# Mutating a nanobody against the phosphokinase PhnN

The starting design is a 120-residue nanobody modelled against ribose 1,5-bisphosphate phosphokinase PhnN from Devosiaceae. It sits across a strand, a neighbouring helix and nearby loops of the target. Nothing here is measured: every structure and every outcome is a computed prediction.

Target sequence: MTGIFVAVVGPSGVGKDSLIAFARARFEGSGRVTFVKRVVTREAHGGSEDHDSMDGAAFAAAEAAGQFALNWDAHGLRYGLPIALENDLQAGRAVVANLSRAVIPALVERYPHAVVVSVVADRDVIAQRLANRGRETEESIQRRLDRSVGDRLPASTVRIDNSGDLAVAGEQFVRLLQDVTAAVRA

Starting nanobody: QVQLQESGGGLVQPGGSLRLSCAASGSSFIFLGGGWYRQTPGNQRELVATIEHSDYTKYADSLKGRFTISRENAENTVYLQMNSLKPEDTAIYYCKYLFLRVGRNAEDYWGQGTQVTVSS

Folding the sequences together gives this model.
């Protein structure tokens, strides 16, 4: 059976990459879940993100050659997911990727059975996490909090509250992935 | 296919309690979310409470603190504990599940409804 694409979305500071890393450690070596690295145009240094990079000309050539399952623009950069993820889906593996919320309509069109995980957290928690990075003014943090929106996500979206201990949210995400991979094998 | 069986409704006096249950049966599905809705004649169904796979919950603001949604994974059952019931809580209560079946889009499934009547 074809595996399920699991998209993880949420605002900056909510802890998406930490949640994904928690699940990756749990499924390491299992062969049941593929955690997809995004390809990005030329070197953004962005903390804990796990990317493969290429220059803009190489990205454009790869796009023209059909080498991305999905691609999008964000923050002056271009992002893509390698088409090879479809091999993982065909093998019955779940595929997990960190995506921009803006990409979800294209995801659903191409992978209509995808599950969207929306990572949320209390406004104060997000603000504290952004402030602790030391790169944000109070005014900038407030703007990020004010841009929060939720109406574009599919009805199939599952919310995970990451306001507290990462392990709590992490176990919730692991349980979802366990169920998703078990359903394919049944 | 997927069948939802509601139970726990009935007649109760003001101030009383009821516990609704909604058991899902069928094969080859992933629970994504469930909930309870209620409807009085001539009105739209209104949200009471939802619970998602992650146990993330939402409640209608007007029911603050009186109702609690929960679920039992092993039995595919969602519960609604209703306390301090008032005559205005009289309605048909419907459960709804959102399931994902491999190879199909996620779909809503609705129960047939259970009557809750609060009167002296």
């Amino acid at each position: 059976m074809t595996g399920i694409f699991v998209a993880v979305v949420g605002p900056s500071g909510v802890g998406k990459d930490s949640l994904i890393a928690f699940a990756r450690a749990r499924f390491e070596g299992s062969g049941r879940v593929t955690f997809v690295k995004r390809v990005v145009t030329r070197e953004a240094h962005g903390g804990s993100e796990d990317h493969d990079s290429m220059d803009g000309a190489a990205f454009a050539a790869a796009e023209a050659a059909g080498q991305f399952a999905l691609n999008w623009d964000a923050h002056g950069l271009r992002y893509g997911l390698p088409i090879a993820l479809e091999n993982d889906l065909q093998a019955g593996r779940a595929v997990v990727a960190n995506l921009s919320r803006a990409v979800i309509p294209a995801l659903v069109e191409r992978y209509p059975h995808a599950v969207v995980v929306s990572v949320v957290a209390d406004r104060d928690v997000i603000a504290q996490r952004l402030a602790n990075r030391g790169r944000e003014t109070e005014e900038s943090i407030q703007r990020r909090l004010d841009r929060s929106v939720g109406d574009r996500l599919p009805a199939s979206t599952v919310r995970i509250d990451n306001s507290g201990d990462l392990a709590v949210a992490g176990e919730q995400f692991v349980r979802l992935l366990q169920d998703v991979t078990a359903a394919v094998r049944a | 296919q997927v069948q939802l069986q509601e139970s726990g409704g009935g007649l109760v006096q003001p101030g009383g309690s009821l516990r609704l249950s909604c058991a899902a049966s069928g094969s080859s599905f992933i629970f994504l979310g469930g909930g309870w809705y209620r409807q009085t004649p001539g009105n739209q169904r209104e949200l009471v409470a939802t619970i998602e796979h992650s146990d993330y919950t939402k409640y209608a603001d007007s029911l603050k603190g009186r109702f609690t949604i929960s679920r039992e994974n092993a039995e595919n059952t969602v519960y609604l504990q209703m306390n301090s019931l008032k005559p205005e809580d009289t309605a048909i209560y419907y459960c709804k599940y959102l399931f994902l079946r491999v190879g199909r889009n996620a779909e809503d499934y609705w129960g047939q409804g259970t009557q809750v009547t609060v009167s002296s």

Numbering is sequential along each chain and follows no antibody scheme.

All three binding loops take part. In CDR1, Ile30 rests on the target's helix at Val180 and Ala183, while Leu32 lies against its strand at Val158. In CDR2, Glu52 forms a salt bridge with target Arg159, and both Glu52 and Ser54 hydrogen-bond to that arginine's backbone. The binder's His53 spans strand and helix, and its Tyr56 covers target Arg159 and Asp161. In CDR3, Leu98, Leu100 and Val102 supply packing contacts, and Gly103, Arg104 and Asn105 hydrogen-bond to target His113.

Each variant is compared with its parent, the best design up to that point.

## Ser54→Trp + Arg104→Gln

Predicted binding after Ser54→Trp + Arg104→Gln is far worse than the parent's. Ser54 ordinarily fits against target Ile160 and Gln172 while bonding to the strand, and Arg104 holds target His113 through its backbone. The variant has no reliable pose to inspect. Tryptophan probably crowds the serine's small site, but the two effects cannot be separated.

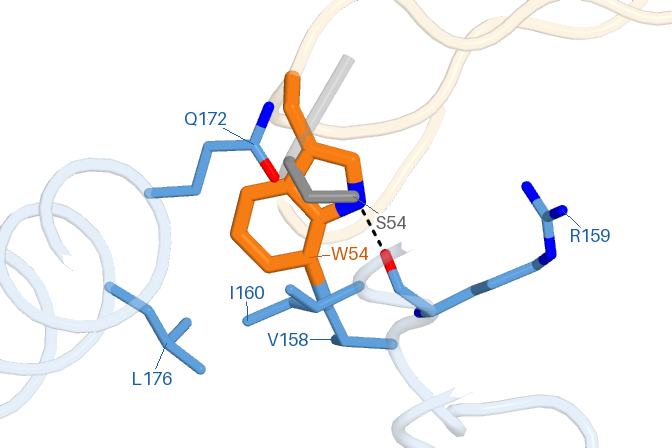
Ser54→Trp near target Arg159, Ile160 and Gln172, with the old side chain gray, the new one orange and target residues blue. Throughout, dashed lines are the polar contacts of just the one model drawn; the description keeps to bonds found in a majority of the models.

## Leu32→Phe

The Leu32→Phe variant is expected to bind the target far worse. Leucine packs against target Val158, whereas with phenylalanine the binder cannot be placed with confidence. Both side chains are hydrophobic, so the likely difficulty is the size and flat shape of the ring.

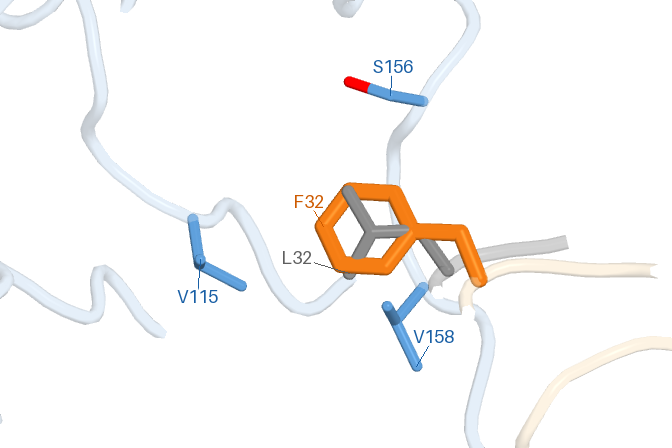
Leu32→Phe beside target Val115, Ser156 and Val158.

## His53→Phe + Ala106→Gly

For His53→Phe + Ala106→Gly, the computed verdict is strongly unfavorable. His53 lies against target Val158, Arg175 and Leu176 and hydrogen-bonds to Asp179, while the binder's Ala106 only grazes target Ser156. No dependable pose emerges. Phenylalanine cannot donate histidine's hydrogen bond, a plausible cost, although glycine may also loosen CDR3.

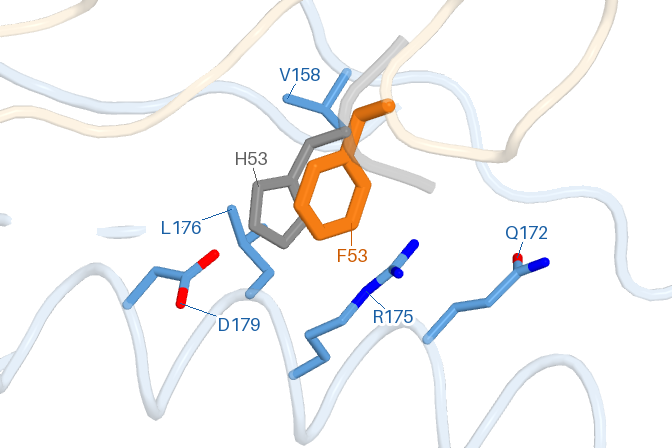
His53→Phe among target Val158, Arg175, Leu176 and Asp179.

## Ser28→Gly

With Ser28→Gly, modelled binding is stronger than the parent's. Neither residue keeps a steady hold on the target, and elsewhere Leu98 loses its packing on target Ser156, so the contacts do not explain the gain. Glycine may let CDR1 adopt a more comfortable backbone shape. This variant becomes the parent.

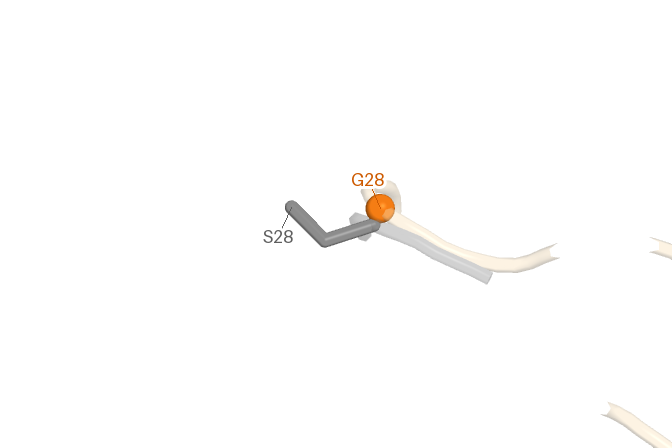
Ser28→Gly, with no target residue near enough to draw.

## Leu32→Phe on the Gly28 parent

Predicted binding after Leu32→Phe is far worse than that of the new parent. The ring keeps leucine's contacts with target Ser156 and Val158 and adds Val115. In CDR2, however, Glu52 loses its bond to the target's Arg159 backbone, Ser54 its packing on target Gln172, and Tyr56 its contact with target Asp161. The larger residue seems to gain local contact by displacing the neighbouring loop.

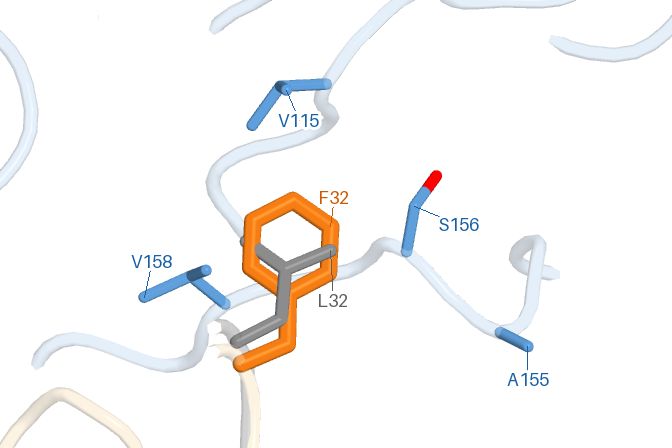
Leu32→Phe with target Val115, Ala155, Ser156 and Val158.

## His53→Tyr

The His53→Tyr variant is predicted to bind much worse. Tyrosine retains the hydrogen bond to target Asp179 and adds one to the Leu176 backbone, but no longer lies against Arg175. Although the binder's Ile30 picks up target Asp179, Glu52, Ser54 and Tyr56 suffer the same losses as in the preceding variant. The longer side chain apparently shifts CDR2 on the strand, at a cost that a new hydrogen bond does not repay.

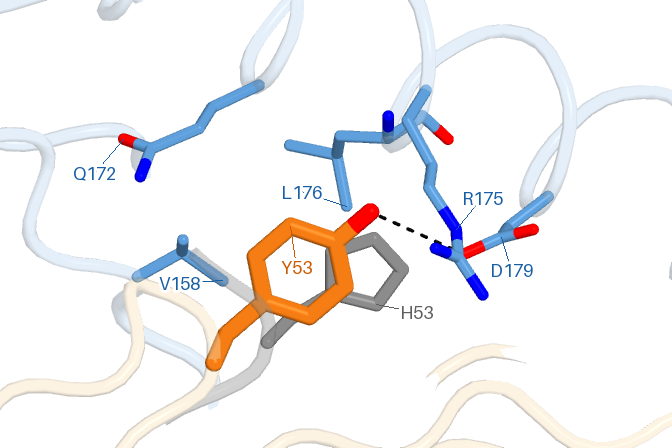
His53→Tyr near target Val158, Arg175, Leu176 and Asp179.

## Ser54→Gly + Arg104→Leu

Looking at Ser54→Gly + Arg104→Leu, the predicted verdict is very unfavorable. Glycine removes the hydroxyl that bonds to the backbone of target Arg159, and the binder's placement becomes uncertain. Arg104 binds target His113 through its main chain, which leucine could in principle also do. That casts suspicion on position 54, though neither mutation is tested alone.

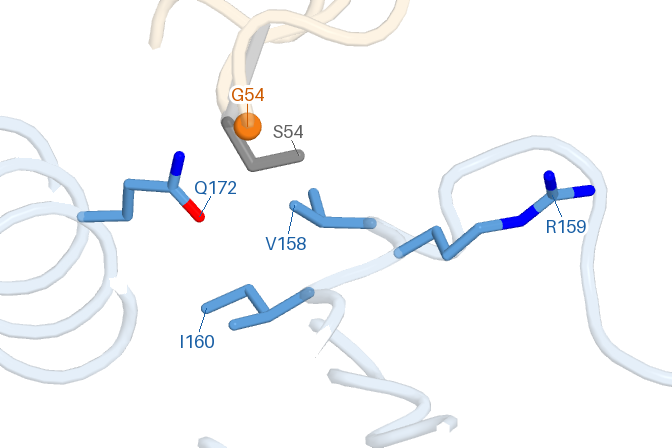
Ser54→Gly beside target Arg159, Ile160 and Gln172.

## Ile30→Tyr

For Ile30→Tyr, computed binding is far weaker than the parent's. Isoleucine sits on target Val180 and Ala183, and the tyrosine variant yields no trustworthy pose. This nonpolar patch of helix probably suits a compact aliphatic group better than a long ring with a polar tip.

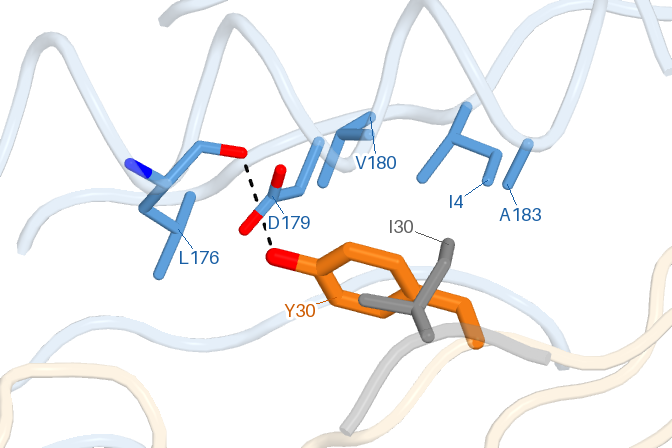
Ile30→Tyr near target Asp179, Val180 and Ala183.

## His53→Asn + Val102→Lys

Binding after His53→Asn + Val102→Lys is expected to be far worse than the parent's. Asparagine preserves the bond to target Asp179 but exchanges packing on Arg175 for a backbone hydrogen bond. Lys102 keeps valine's contact with target Met1 while losing Ala183 and Val184, and the binder's Asn105 lets go of target His113. A charge on this hydrophobic patch may be responsible, as may the loss of the histidine ring.

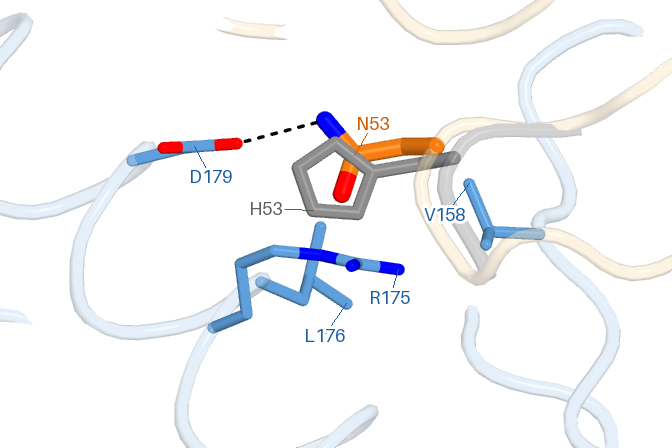
His53→Asn among target Val158, Arg175, Leu176 and Asp179.

## Leu100→Val

The Leu100→Val variant binds far worse in the prediction. Leucine only brushes target Ile4, His113 and Val115, and valine is similarly loose against His113 and Ser156. Elsewhere, Leu32 gains target Val115, but Asn105 loses its bonds to target His113 and Tyr56 leaves target Asp161. A shorter residue that branches close to the backbone may reshape CDR3.

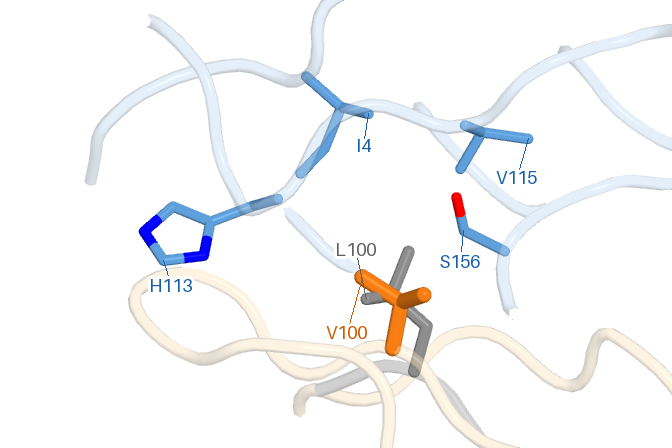
Leu100→Val near target Ile4, His113, Val115 and Ser156.

## Ile30→Leu + Leu98→Ile

For Ile30→Leu + Leu98→Ile, the modelled verdict is favorable. Leu30 stays on target Val180 and trades Ala183 for Asp179. Ile98 settles against target Ser156, which leucine only skims in the parent. Meanwhile Leu32 exchanges target Ser156 for Val115, Val102 leaves target Val184, and Gly103 loses its bond to target His113.

Both mutations move a branch point without changing size or polarity, which may refine the fit. Neither can take the credit alone, and both pass into the new parent.

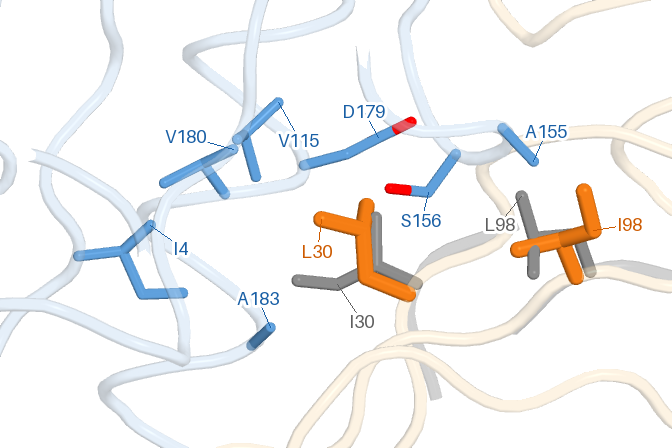
Ile30→Leu + Leu98→Ile with target Ser156, Asp179, Val180 and Ala183.

## Leu32→Phe on the Leu30, Ile98 parent

In this setting, predicted binding with Leu32→Phe is again far weaker than the parent's. The ring adds target Ser156 to leucine's contacts with Val115 and Val158. The binder's Ala106 also reaches that serine, but Ile98 loses it, and Tyr56 comes off target Asp161. The same outcome in three backgrounds suggests that the site itself has too little room.

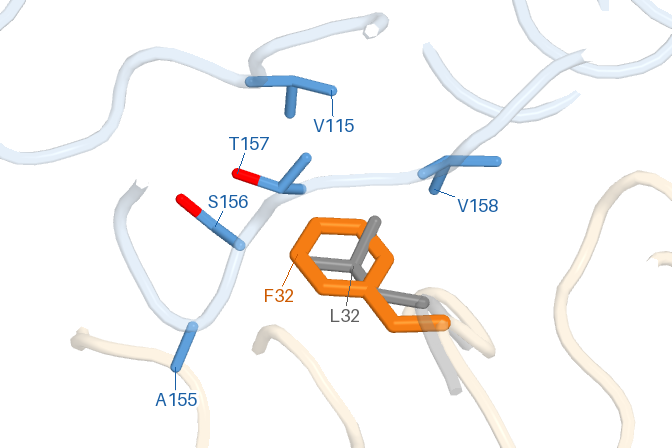
Leu32→Phe against target Val115, Ser156 and Val158.

## Gly103→Thr

Computed binding after Gly103→Thr is worse than the parent's. Both residues make only glancing contact with target His113, so the interface offers no clear explanation. The loop may need a backbone conformation that glycine adopts more easily.

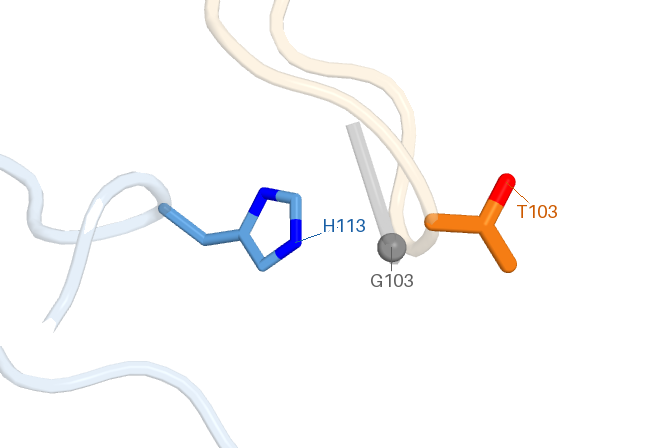
Gly103→Thr next to target His113.

## Glu52→Ala

The Glu52→Ala variant is expected to bind far worse. Glutamate lies against target Arg159, pairs with its charge and hydrogen-bonds to its backbone. Alanine's methyl group can supply neither polar interaction, and no convincing pose is found. Since this mutation stands alone, it is good evidence that Glu52 anchors the modelled complex.

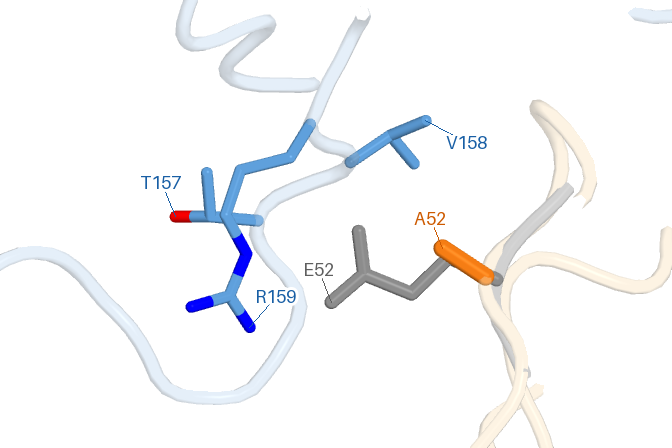
Glu52→Ala laid onto the parent's pose, beside target Thr157, Val158 and Arg159.

## Leu100→Gln

Looking at Leu100→Gln, the predicted verdict is favorable. Where leucine simply rests on target His113, glutamine hydrogen-bonds to its backbone. Gly103 also recovers its bond to that histidine, Val102 returns to target Val184, and Ser54 packs against target Ile160. Unlike the shorter valine, glutamine seems to have both the reach and the polarity to engage the target's main chain. The mutation is kept.

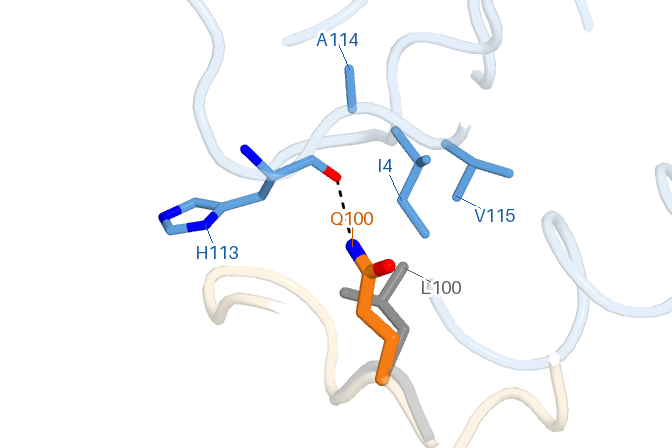
Leu100→Gln near target Ile4, His113, Ala114 and Val115.

## Tyr56→Val + Ala106→Phe

With Tyr56→Val + Ala106→Phe, modelled binding is far weaker than the parent's. Tyr56 covers target Arg159 and Asp161, and the binder's Ala106 hardly reaches target Ser156. The variant cannot be positioned reliably. Valine may be too small to replace the ring, phenylalanine may crowd the alanine's site, or both.

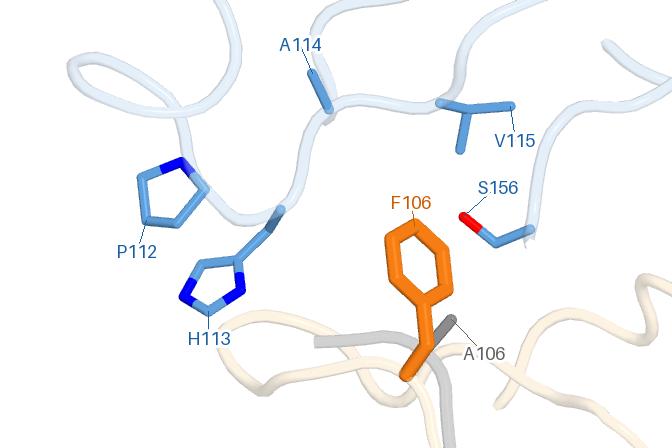
Ala106→Phe near target Pro112, His113, Val115 and Ser156.

## The resulting design

The best design carries Ser28→Gly + Ile30→Leu + Leu98→Ile + Leu100→Gln. It is predicted to bind far better than the starting nanobody, and its interface is modelled with confidence.

Final nanobody: QVQLQESGGGLVQPGGSLRLSCAASGSGFLFLGGGWYRQTPGNQRELVATIEHSDYTKYADSLKGRFTISRENAENTVYLQMNSLKPEDTAIYYCKYIFQRVGRNAEDYWGQGTQVTVSS

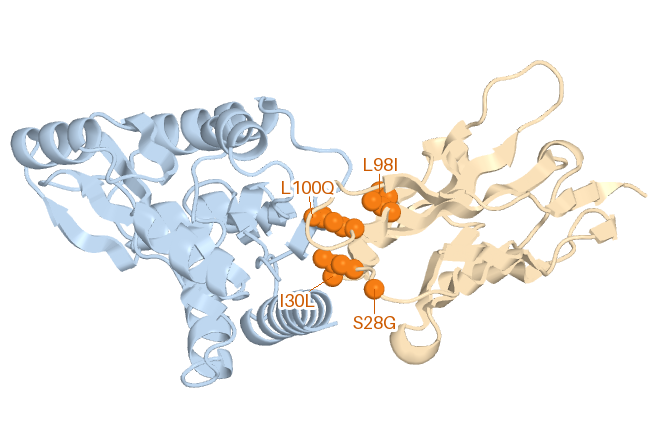
The whole final complex, with the target pale blue, the binder pale orange and the side chains that differ from the start as orange spheres.

## What PhnN wants from a binder

The predictions favor a closely fitted, polar CDR2, above all a carboxylate at position 52 to meet target Arg159. They also favor histidine at 53, which both packs against target Arg175 and bonds to Asp179. A small hydroxyl at binder position 54 and an aromatic ring at 56 look worth keeping, though that evidence comes from paired mutations.

Around this core, the favored design places aliphatic residues at 30 and 102 on the target's helix, at 32 on target Val158 and at 98 on target Ser156. Its CDR3 holds target His113 through Gln100 and the backbone of residues 103 to 105. Glycine is preferred at 28 and 103, perhaps for loop shape.

The predictions argue against larger rings at 30, 32 and 53, valine at 100 and, less certainly, a charge at 102. An extra contact is a poor bargain when it loosens CDR2 from the target's strand or CDR3 from the target's His113.